# Side-chain swaps in a minibinder against an Alteromonas tyrosine phosphatase

An arginine in the phosphate-binding loop marks this site on the protein-tyrosine-phosphatase from Alteromonas sp. 5E99-2. Computation supplied every structure here and the direction of every binding change, and no measurement confirmed them.

Target sequence: MKKPSILFVCYANICRSTTAEAVFRHKALNAGLDCKVDSAGTHCVHPGKPADKRSQKVARDKGYSFAGIQSRKVVMEDLENFDYILPMDSSNLDNLIALGNEETAKKTQLLMSYANENIRSRVVDVPDPYRGGMRGFEIVLELIEYASEGLINHINQTR

Starting binder, 87 residues: MPELSPEEEEELARAVDEEAEEAREESGGVPIDGEMMQLVEDAETEEERDEIFLVALEDVKDEGERAARLEQYRQFVREKRARRARQ

The two are predicted to dock like this:
């Protein structure tokens, strides 16, 4: 049975998508979901960079691991090879659509679309935490946690 | 992780709105992506900052617009760093 593959994408692959990778990997393991999880950025300047220290702090305080996560640029092969392609915001989505084609677009949906309806009707994008201080990073983490639970439920229902 | 109650969902959505409003108030007027600014803040040299700007502008095809935006980014960062140095 083919295991599902999930790619999280943000702008630089240092804050939002790295957090999503860490959170989803942790939650998938706890749910017994055998899957491939990775992250990338649409505009990665310096590949091989670790996740943002603030993102790591808020997530590590809740037990999430960033082991092995390094920044990289998303490529067309990612869009072809991953089952789920999850941009953090509308700008990330637009960049992925421009990189890919009609077939890869069918696999590409905003991460928050997997949150329950009450949340996703109010929060379409995972916000950029840069200007929000530590609270902004905490909010991003919480959104990613709930969307990840929804994504896991979706994947389990479609297998 | 337990399901959020309707009240907890409303609180989370409200918190997102509040952070977005604070971010808008702190924004200068320079159209720089927040994740790009995190990279710029961490950069140690002007050369590293220029690399970040050039990647951010790689999709801007008009050479005049690209050059103008690059100078805007450089000036914004120089001013921000000068303010910090006076503190």
């Amino acid at each position: 049975m083919k295991k599902p593959s999930i790619l999280f994408v943000c702008y630089a692959n240092i804050c939002r998508s790295t957090t999503a990778e860490a959170v989803f990997r942790h939650k998938a393991l706890n749910a017994g979901l055998d899957c491939k999880v990775d992250s990338a950025g649409t505009h990665c300047v310096h590949p091989g960079k670790p996740a943002d220290k603030r993102s790591q702090k808020v997530a590590r305080d809740k037990g999430y691991s960033f082991a092995g996560i390094q920044s990289r640029k998303v490529v067309m092969e990612d869009l072809e090879n991953f089952d789920y392609i999850l941009p953090m915001d509308s700008s990330n989505l637009d960049n992925l659509i421009a990189l890919g084609n009609e077939e890869t677009a069918k696999k590409t949906q905003l991460l928050m679309s997997y949150a329950n309806e009450n949340i996703r009707s109010r929060v379409v994008d995972v916000p950029d935490p840069y200007r929000g201080g530590m609270r902004g990073f905490e909010i991003v983490l919480e959104l990613i946690e709930y969307a990840s639970e929804g994504l896991i439920n979706h994947i389990n229902q479609t297998r | 992780m337990p399901e959020l109650s309707p009240e907890e969902e409303e609180e989370l959505a409200r918190a997102v709105d509040e952070e977005a409003e604070e971010a808008r108030e702190e924004s200068g007027g320079v159209p720089i992506d927040g994740e790009m600014m995190q990279l710029v803040e961490d950069a140690e040299t002007e050369e590293e900052r220029d690399e970040i700007f050039l990647v951010a502008l790689e999709d801007v095809k008009d050479e005049g617009e690209r050059a103008a935006r690059l100078e805007q980014y450089r000036q914004f960062v120089r001013e921000k760093r000068a303010r910090r140095a006076r503190q």

Each variant was compared with the template, the best design up to that point. Swapped residues are always the binder's, and the residues they touch are the target's.

## Leucine in place of Glu9, tyrosine in place of Glu22

Both swaps fell in the binder's first helix. Glu9 had hydrogen-bonded to Asn116 and Asn118 and lain against Ile119, while Glu22 had no stable partner.

The predicted gain was large, and this variant became the template. Leu9 rested on Asn118 and Ile119, and Tyr22 reached Tyr130 and Arg131. Added nonpolar contact probably helped, though neither swap was tested alone.

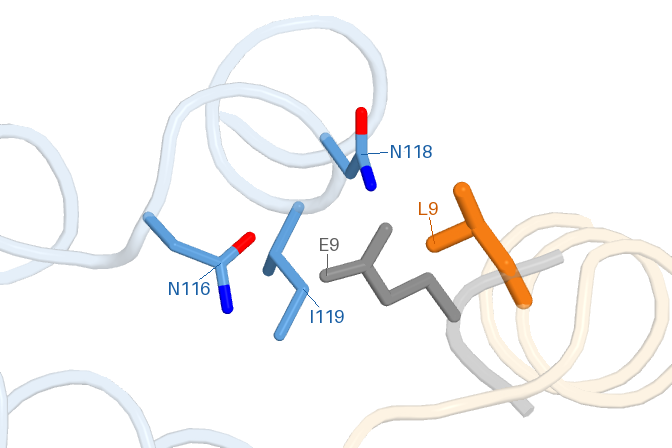
Leucine in place of Glu9 near Asn116, Asn118 and Ile119, with the old side chain gray, the new one orange and target residues blue. The close-ups each come from a single predicted structure, whose polar contacts are dashed; some don't hold up in repeat predictions, and the text doesn't count them.

## Isoleucine in place of Met1, asparagine in place of Val55, leucine in place of Ala56

The terminal Met1 had covered Glu145, Tyr146 and Glu149. In the third helix, Val55 had touched His43 and Val45, and Ala56 had grazed Tyr11.

This variant ranked worse. Ile1 kept only Glu149 and Asn55 only Val45, losses that may have outweighed Leu56's new packing against Tyr11, His43 and Val45.

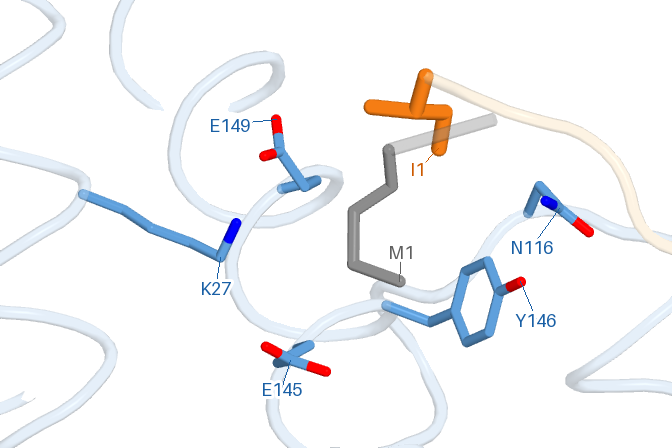
Isoleucine in place of Met1, with the target's Glu145, Tyr146 and Glu149.

## Glutamine in place of Glu19

Glu19, in the first helix, had formed a salt bridge with Arg131.

Predicted binding was essentially unchanged, so the template stayed. Gln19 hydrogen-bonded to the backbone of Asp128, Pro129 and Tyr130, apparently an even trade for the charge pair.

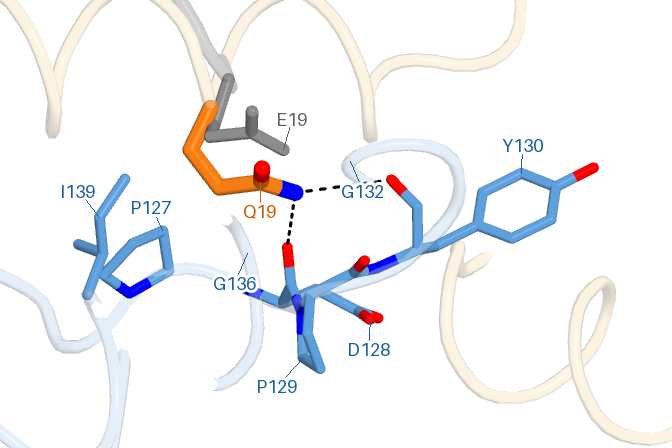
Glutamine in place of Glu19, beside the target's Pro127 to Tyr130 and Gly136.

## Glutamine in place of Glu19, lysine in place of Tyr22, isoleucine in place of Gln38

The glutamine swap returned with two others. Tyr22 had lain on Tyr130 and Arg131, and Gln38, in the second helix, had hydrogen-bonded to Arg54 and the Pro129 backbone.

The modelled interaction got stronger, and all three swaps were carried forward. Ile38 settled against Ile14 and Tyr130, Gln19 bonded to the backbone of Pro127, Asp128 and Gly136, and Lys22 only brushed Arg131. A nonpolar side chain at 38 plausibly suited its neighbours, but its share of the gain was not isolated.

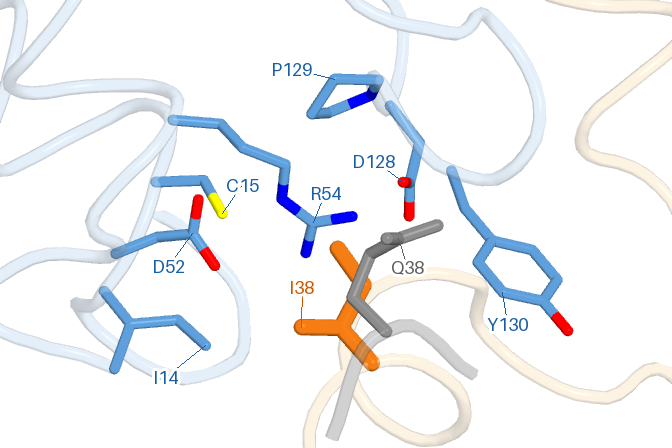
Isoleucine in place of Gln38, with the target's Ile14, Arg54, Pro129 and Tyr130.

## Alanine in place of Leu4, valine in place of Leu12, threonine in place of Leu39

Leu4, in the opening loop, had touched Ile119 and Tyr146. On the first two helices, Leu12 had met Leu143, and Leu39 had met Ile14 and Val45.

The variant scored far below the template. Ala4 lost Ile119, Thr39 only skimmed Ala12 and Ile14, and Val12 still reached Leu143. The smaller side chains probably left hydrophobic surface uncovered.

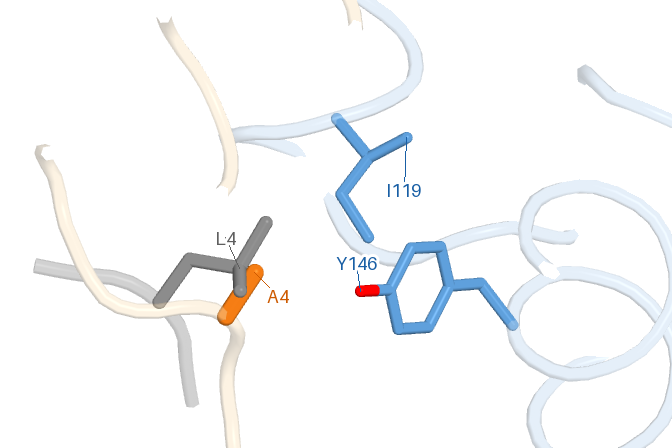
Alanine in place of Leu4, with the target's Ile119 and Tyr146.

## Aspartate in place of Lys22, tryptophan in place of Met36

Lys22 had been at the fringe of Arg131, and Met36, in the second helix, had leaned on Tyr11.

The pair brought a predicted loss. Both new residues kept the old partners, so their own contacts do not explain it. Elsewhere, the binder's Asp33 paired with the target's Arg16 but also approached its like-charged Asp89.

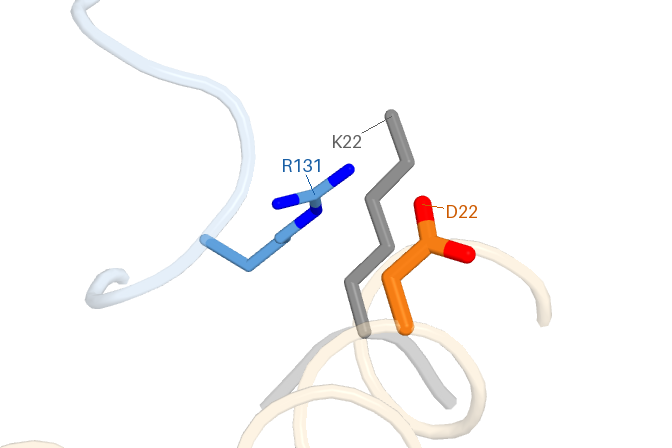
Aspartate in place of Lys22, near the target's Arg131.

## Arginine in place of Glu41 and of Glu58

Glu41, in the second helix, had hydrogen-bonded to Tyr130. Glu58, in the third, had made a salt bridge with Lys73.

This variant was predicted to bind more weakly. Both bonds disappeared, Arg41 sat near Arg54, and Arg58 hardly reached His43. Positive charge likely suited these basic surroundings poorly.

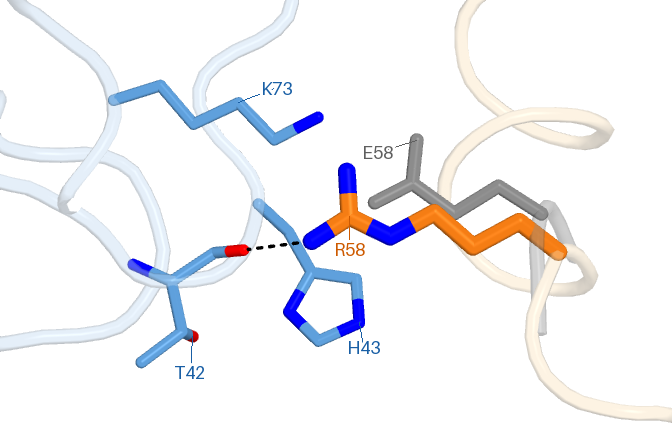
Arginine in place of Glu58, with the target's Thr42, His43 and Lys73.

## Glycine in place of Asp33, tryptophan in place of Met36, phenylalanine in place of Ala56

Asp33, in a loop, had touched Tyr11 while close to the like-charged Asp128. Met36 had also rested on Tyr11, and Ala56 had grazed Tyr11 and His43.

The modelled interaction got weaker. Gly33 held no lasting contact, the larger rings found no partner beyond Tyr11, and the binder's Glu58 lost its salt bridge. Bulk seemed to add little here, and glycine may have loosened the loop.

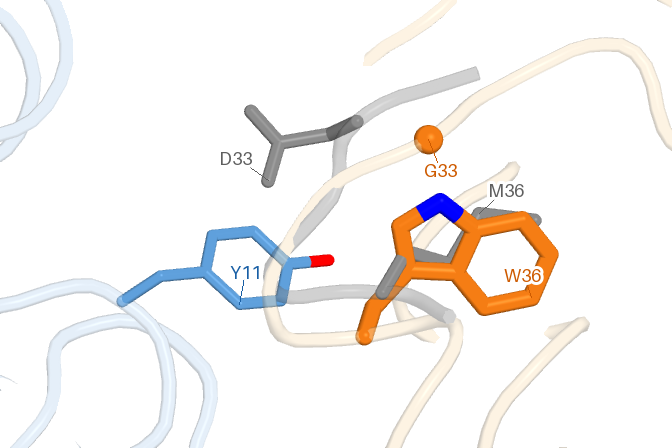
Glycine in place of Asp33 and tryptophan in place of Met36 near the target's Tyr11, with the old binder laid onto the new pose.

## Phenylalanine in place of Glu35

From the second helix, Glu35 had reached into the phosphate-binding loop. It had touched Cys10, formed a salt bridge with Arg16 and hydrogen-bonded to the backbone of Tyr11 and Ala12.

The variant scored above the template and replaced it. Phe35 simply packed against Ile14, while the binder's Gln19 gained bonds to the Pro129 and Tyr130 backbone. Burying a carboxylate means stripping away its water, which may have cost more than its bonds returned.

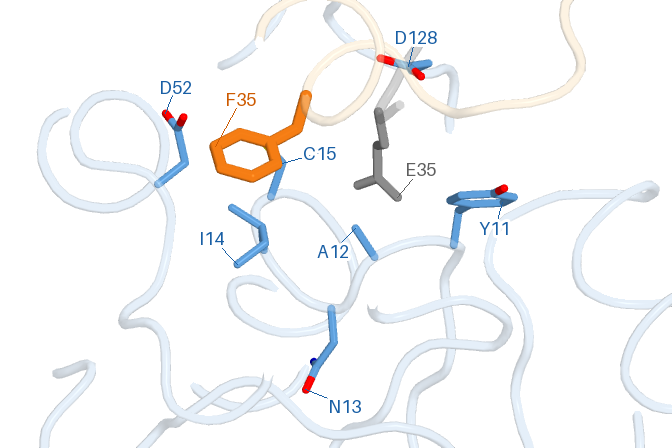
Phenylalanine in place of Glu35, with the target's Tyr11, Ala12, Ile14 and Asp128.

## Lysine in place of Leu4

Leu4 had still bridged Ile119 and Tyr146.

A large predicted loss followed. Lys4 kept Tyr146 and formed a salt bridge with Glu142, but left Ile119. Alanine had left it too, suggesting that this position needed enough nonpolar bulk to span both residues.

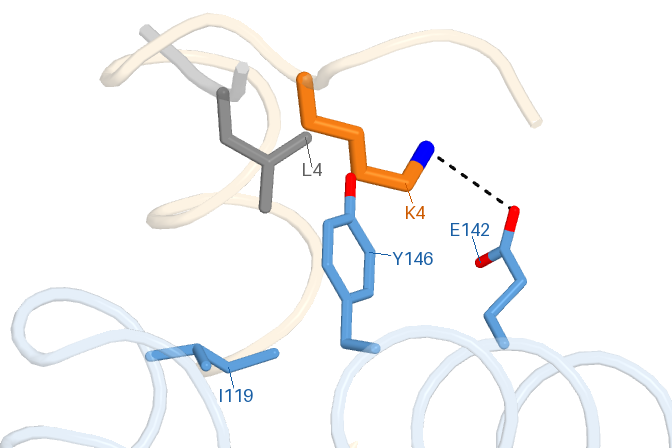
Lysine in place of Leu4, with the target's Ile119, Glu142 and Tyr146.

## Arginine in place of Glu21, glutamate in place of Phe35, arginine in place of Ala68

Phe35 had rested on Ile14. Neither Glu21 nor Ala68, in the first and fourth helices, had a steady partner.

The combination ranked worse. Neither arginine engaged the target, while Glu35 regained Arg16 and backbone bonds in the phosphate-binding loop. The result fitted the earlier preference for phenylalanine, though the arginines could have acted indirectly.

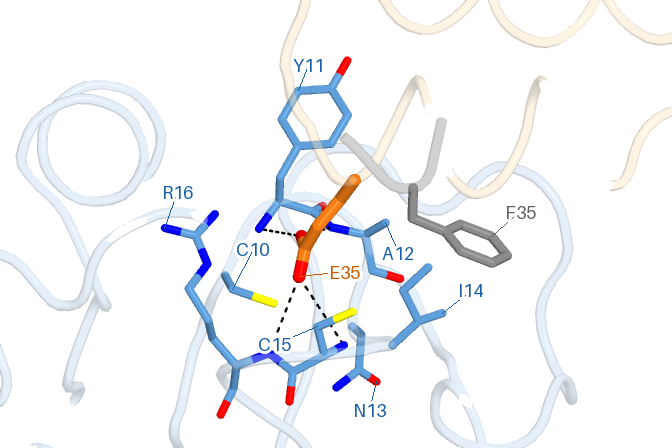
Glutamate in place of Phe35, beside the target's Cys10 to Arg16.

## Glutamate in place of Phe35, leucine in place of Lys80

Here the same swap at 35 accompanied one in the fourth helix, where Lys80 had hydrogen-bonded to Tyr130 near the like-charged Arg131.

Predicted binding weakened. Glu35 bonded to the backbone of Tyr11, Ala12, Cys15 and Arg16, and Leu80 lost touch with the target. Either swap could have contributed.

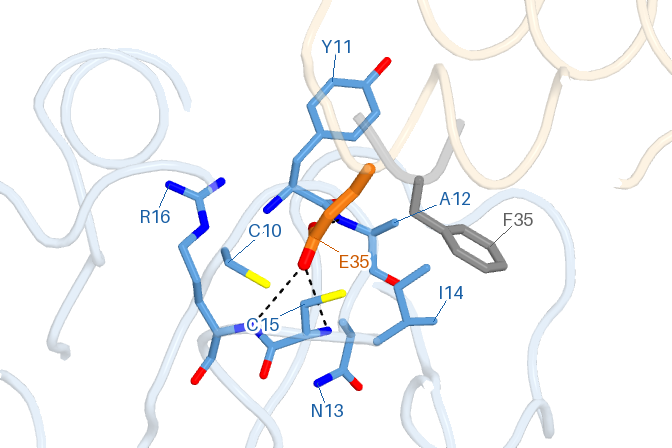
Glutamate in place of Phe35, with the target's Tyr11, Ala12, Cys15 and Arg16.

## Glutamate in place of Phe35, aspartate in place of Glu41

Besides Phe35's contact with Ile14, this pair involved Glu41's hydrogen bond to Tyr130 and salt bridge with Arg131.

It scored below the template. Glu35 again paired with Arg16, and Asp41 kept Tyr130 but lost Arg131. The shorter acid may have added to the cost of giving up phenylalanine.

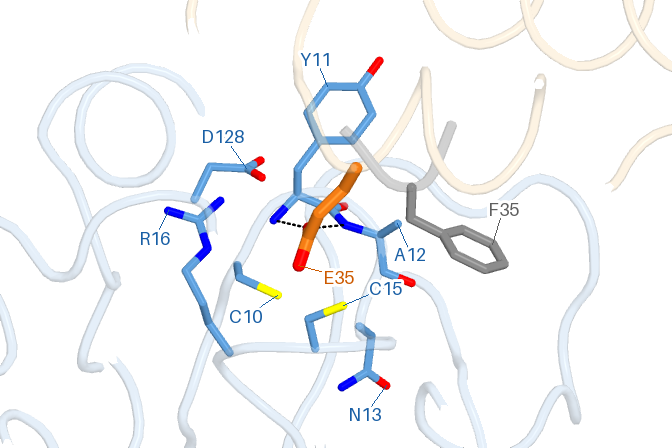
Glutamate in place of Phe35, with the target's Cys10, Tyr11, Arg16 and Asp128.

## Glutamate in place of Phe35, valine in place of Ile52

Phe35 had packed on Ile14, whereas Ile52, in the third helix, had only skimmed Val45.

The outcome was a predicted loss. Val52 met Val45 more fully, and Glu35 bonded to the Ala12 and Cys15 backbone. Every return to glutamate had now ranked worse, making it the likeliest shared cause.

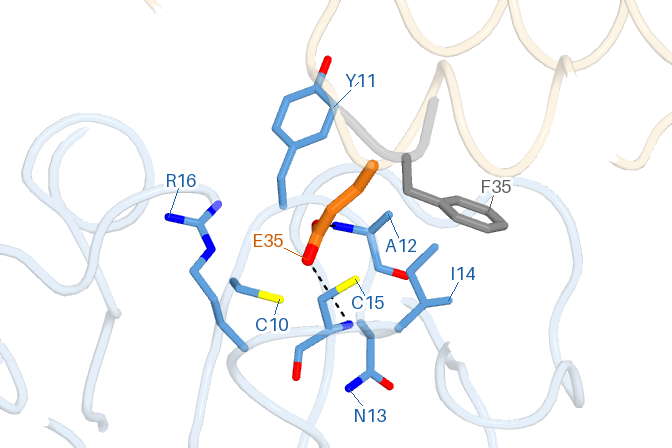
Glutamate in place of Phe35, with the target's Ala12, Ile14 and Cys15.

## Tryptophan in place of Val16, isoleucine in place of Met37

Val16, in the first helix, had nestled among Val123, Pro127 and Leu143. Met37, in the second, had lain on Tyr130.

The variant ranked far worse, and no reliable bound arrangement emerged. Tryptophan was probably too large for valine's niche, but there were no trustworthy contacts to confirm that or to clear Ile37.

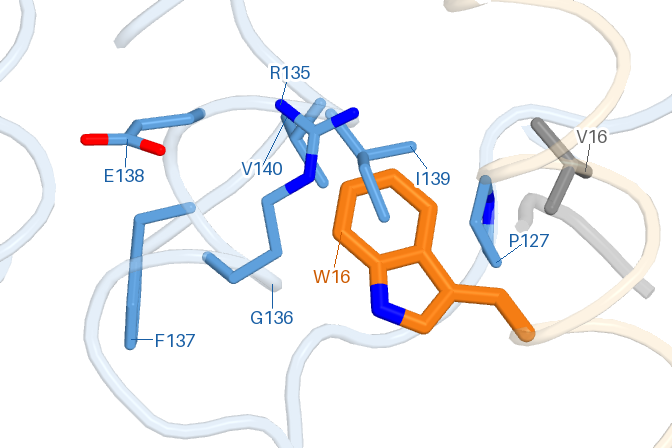
Tryptophan in place of Val16 near the target's Pro127, Gly136 and Ile139, with the variant laid onto the earlier design's pose.

## Valine in place of Ile52, arginine in place of Ala68, leucine in place of Lys80

Ile52 had grazed Val45, Ala68 had lacked a partner, and Lys80 had bonded to Tyr130.

This variant was predicted to bind much more weakly. Val52 touched Val45, while Arg68 and Leu80 made no stable contact. Losing the Tyr130 bond may have mattered, as may the loss of the binder's Gln19 bonds to Pro129 and Tyr130. The contacts did not fully explain so large a drop.

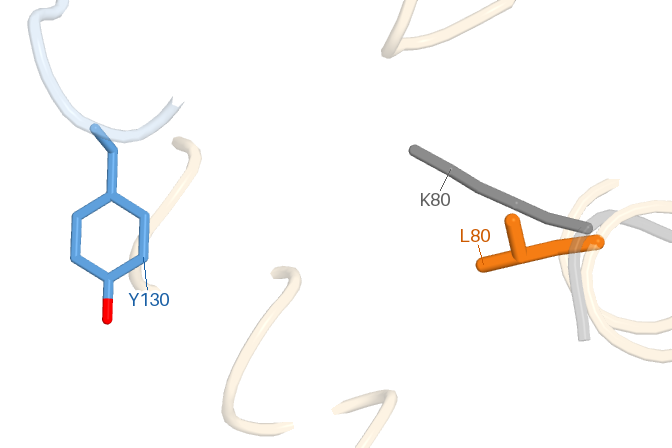
Leucine in place of Lys80, near the target's Tyr130.

## The final design and what the target wants

The best design was the variant that introduced Phe35, and it also carried Leu9, Gln19, Lys22 and Ile38. It ranked far better than the start, with a confidently predicted interface.

Final binder: MPELSPEELEELARAVDEQAEKAREESGGVPIDGFMMILVEDAETEEERDEIFLVALEDVKDEGERAARLEQYRQFVREKRARRARQ

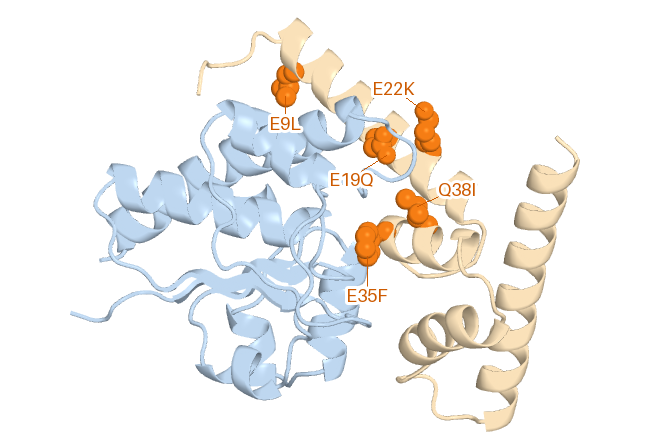
The whole final complex, with the target pale blue, the binder pale orange and side chains that differ from the start as orange spheres.

The predictions favored nonpolar side chains of fitting size over the target's Ile119, Val123, Leu143 and Tyr146, supplied by the binder's Leu4, Leu9, Leu12 and Val16. At binder position 35, they preferred phenylalanine against the target's Ile14 to a well-bonded glutamate. The single swaps at 4 and 35 gave the firmest evidence.

Around the target's Tyr130, the favored design combined nonpolar Met37 and Ile38 with hydrogen bonds from Glu41 and Lys80. It also kept the binder's Glu41 and Glu58 opposite the target's Arg131 and Lys73. Glutamine and glutamate served about equally at 19.

Lysine at 4 is best avoided. On the weaker evidence of combined swaps, the predictions also disfavored shrinking the interface leucines, tryptophan at 16 or 36, larger residues at 56, arginine at 41 and 58, and leucine at 80.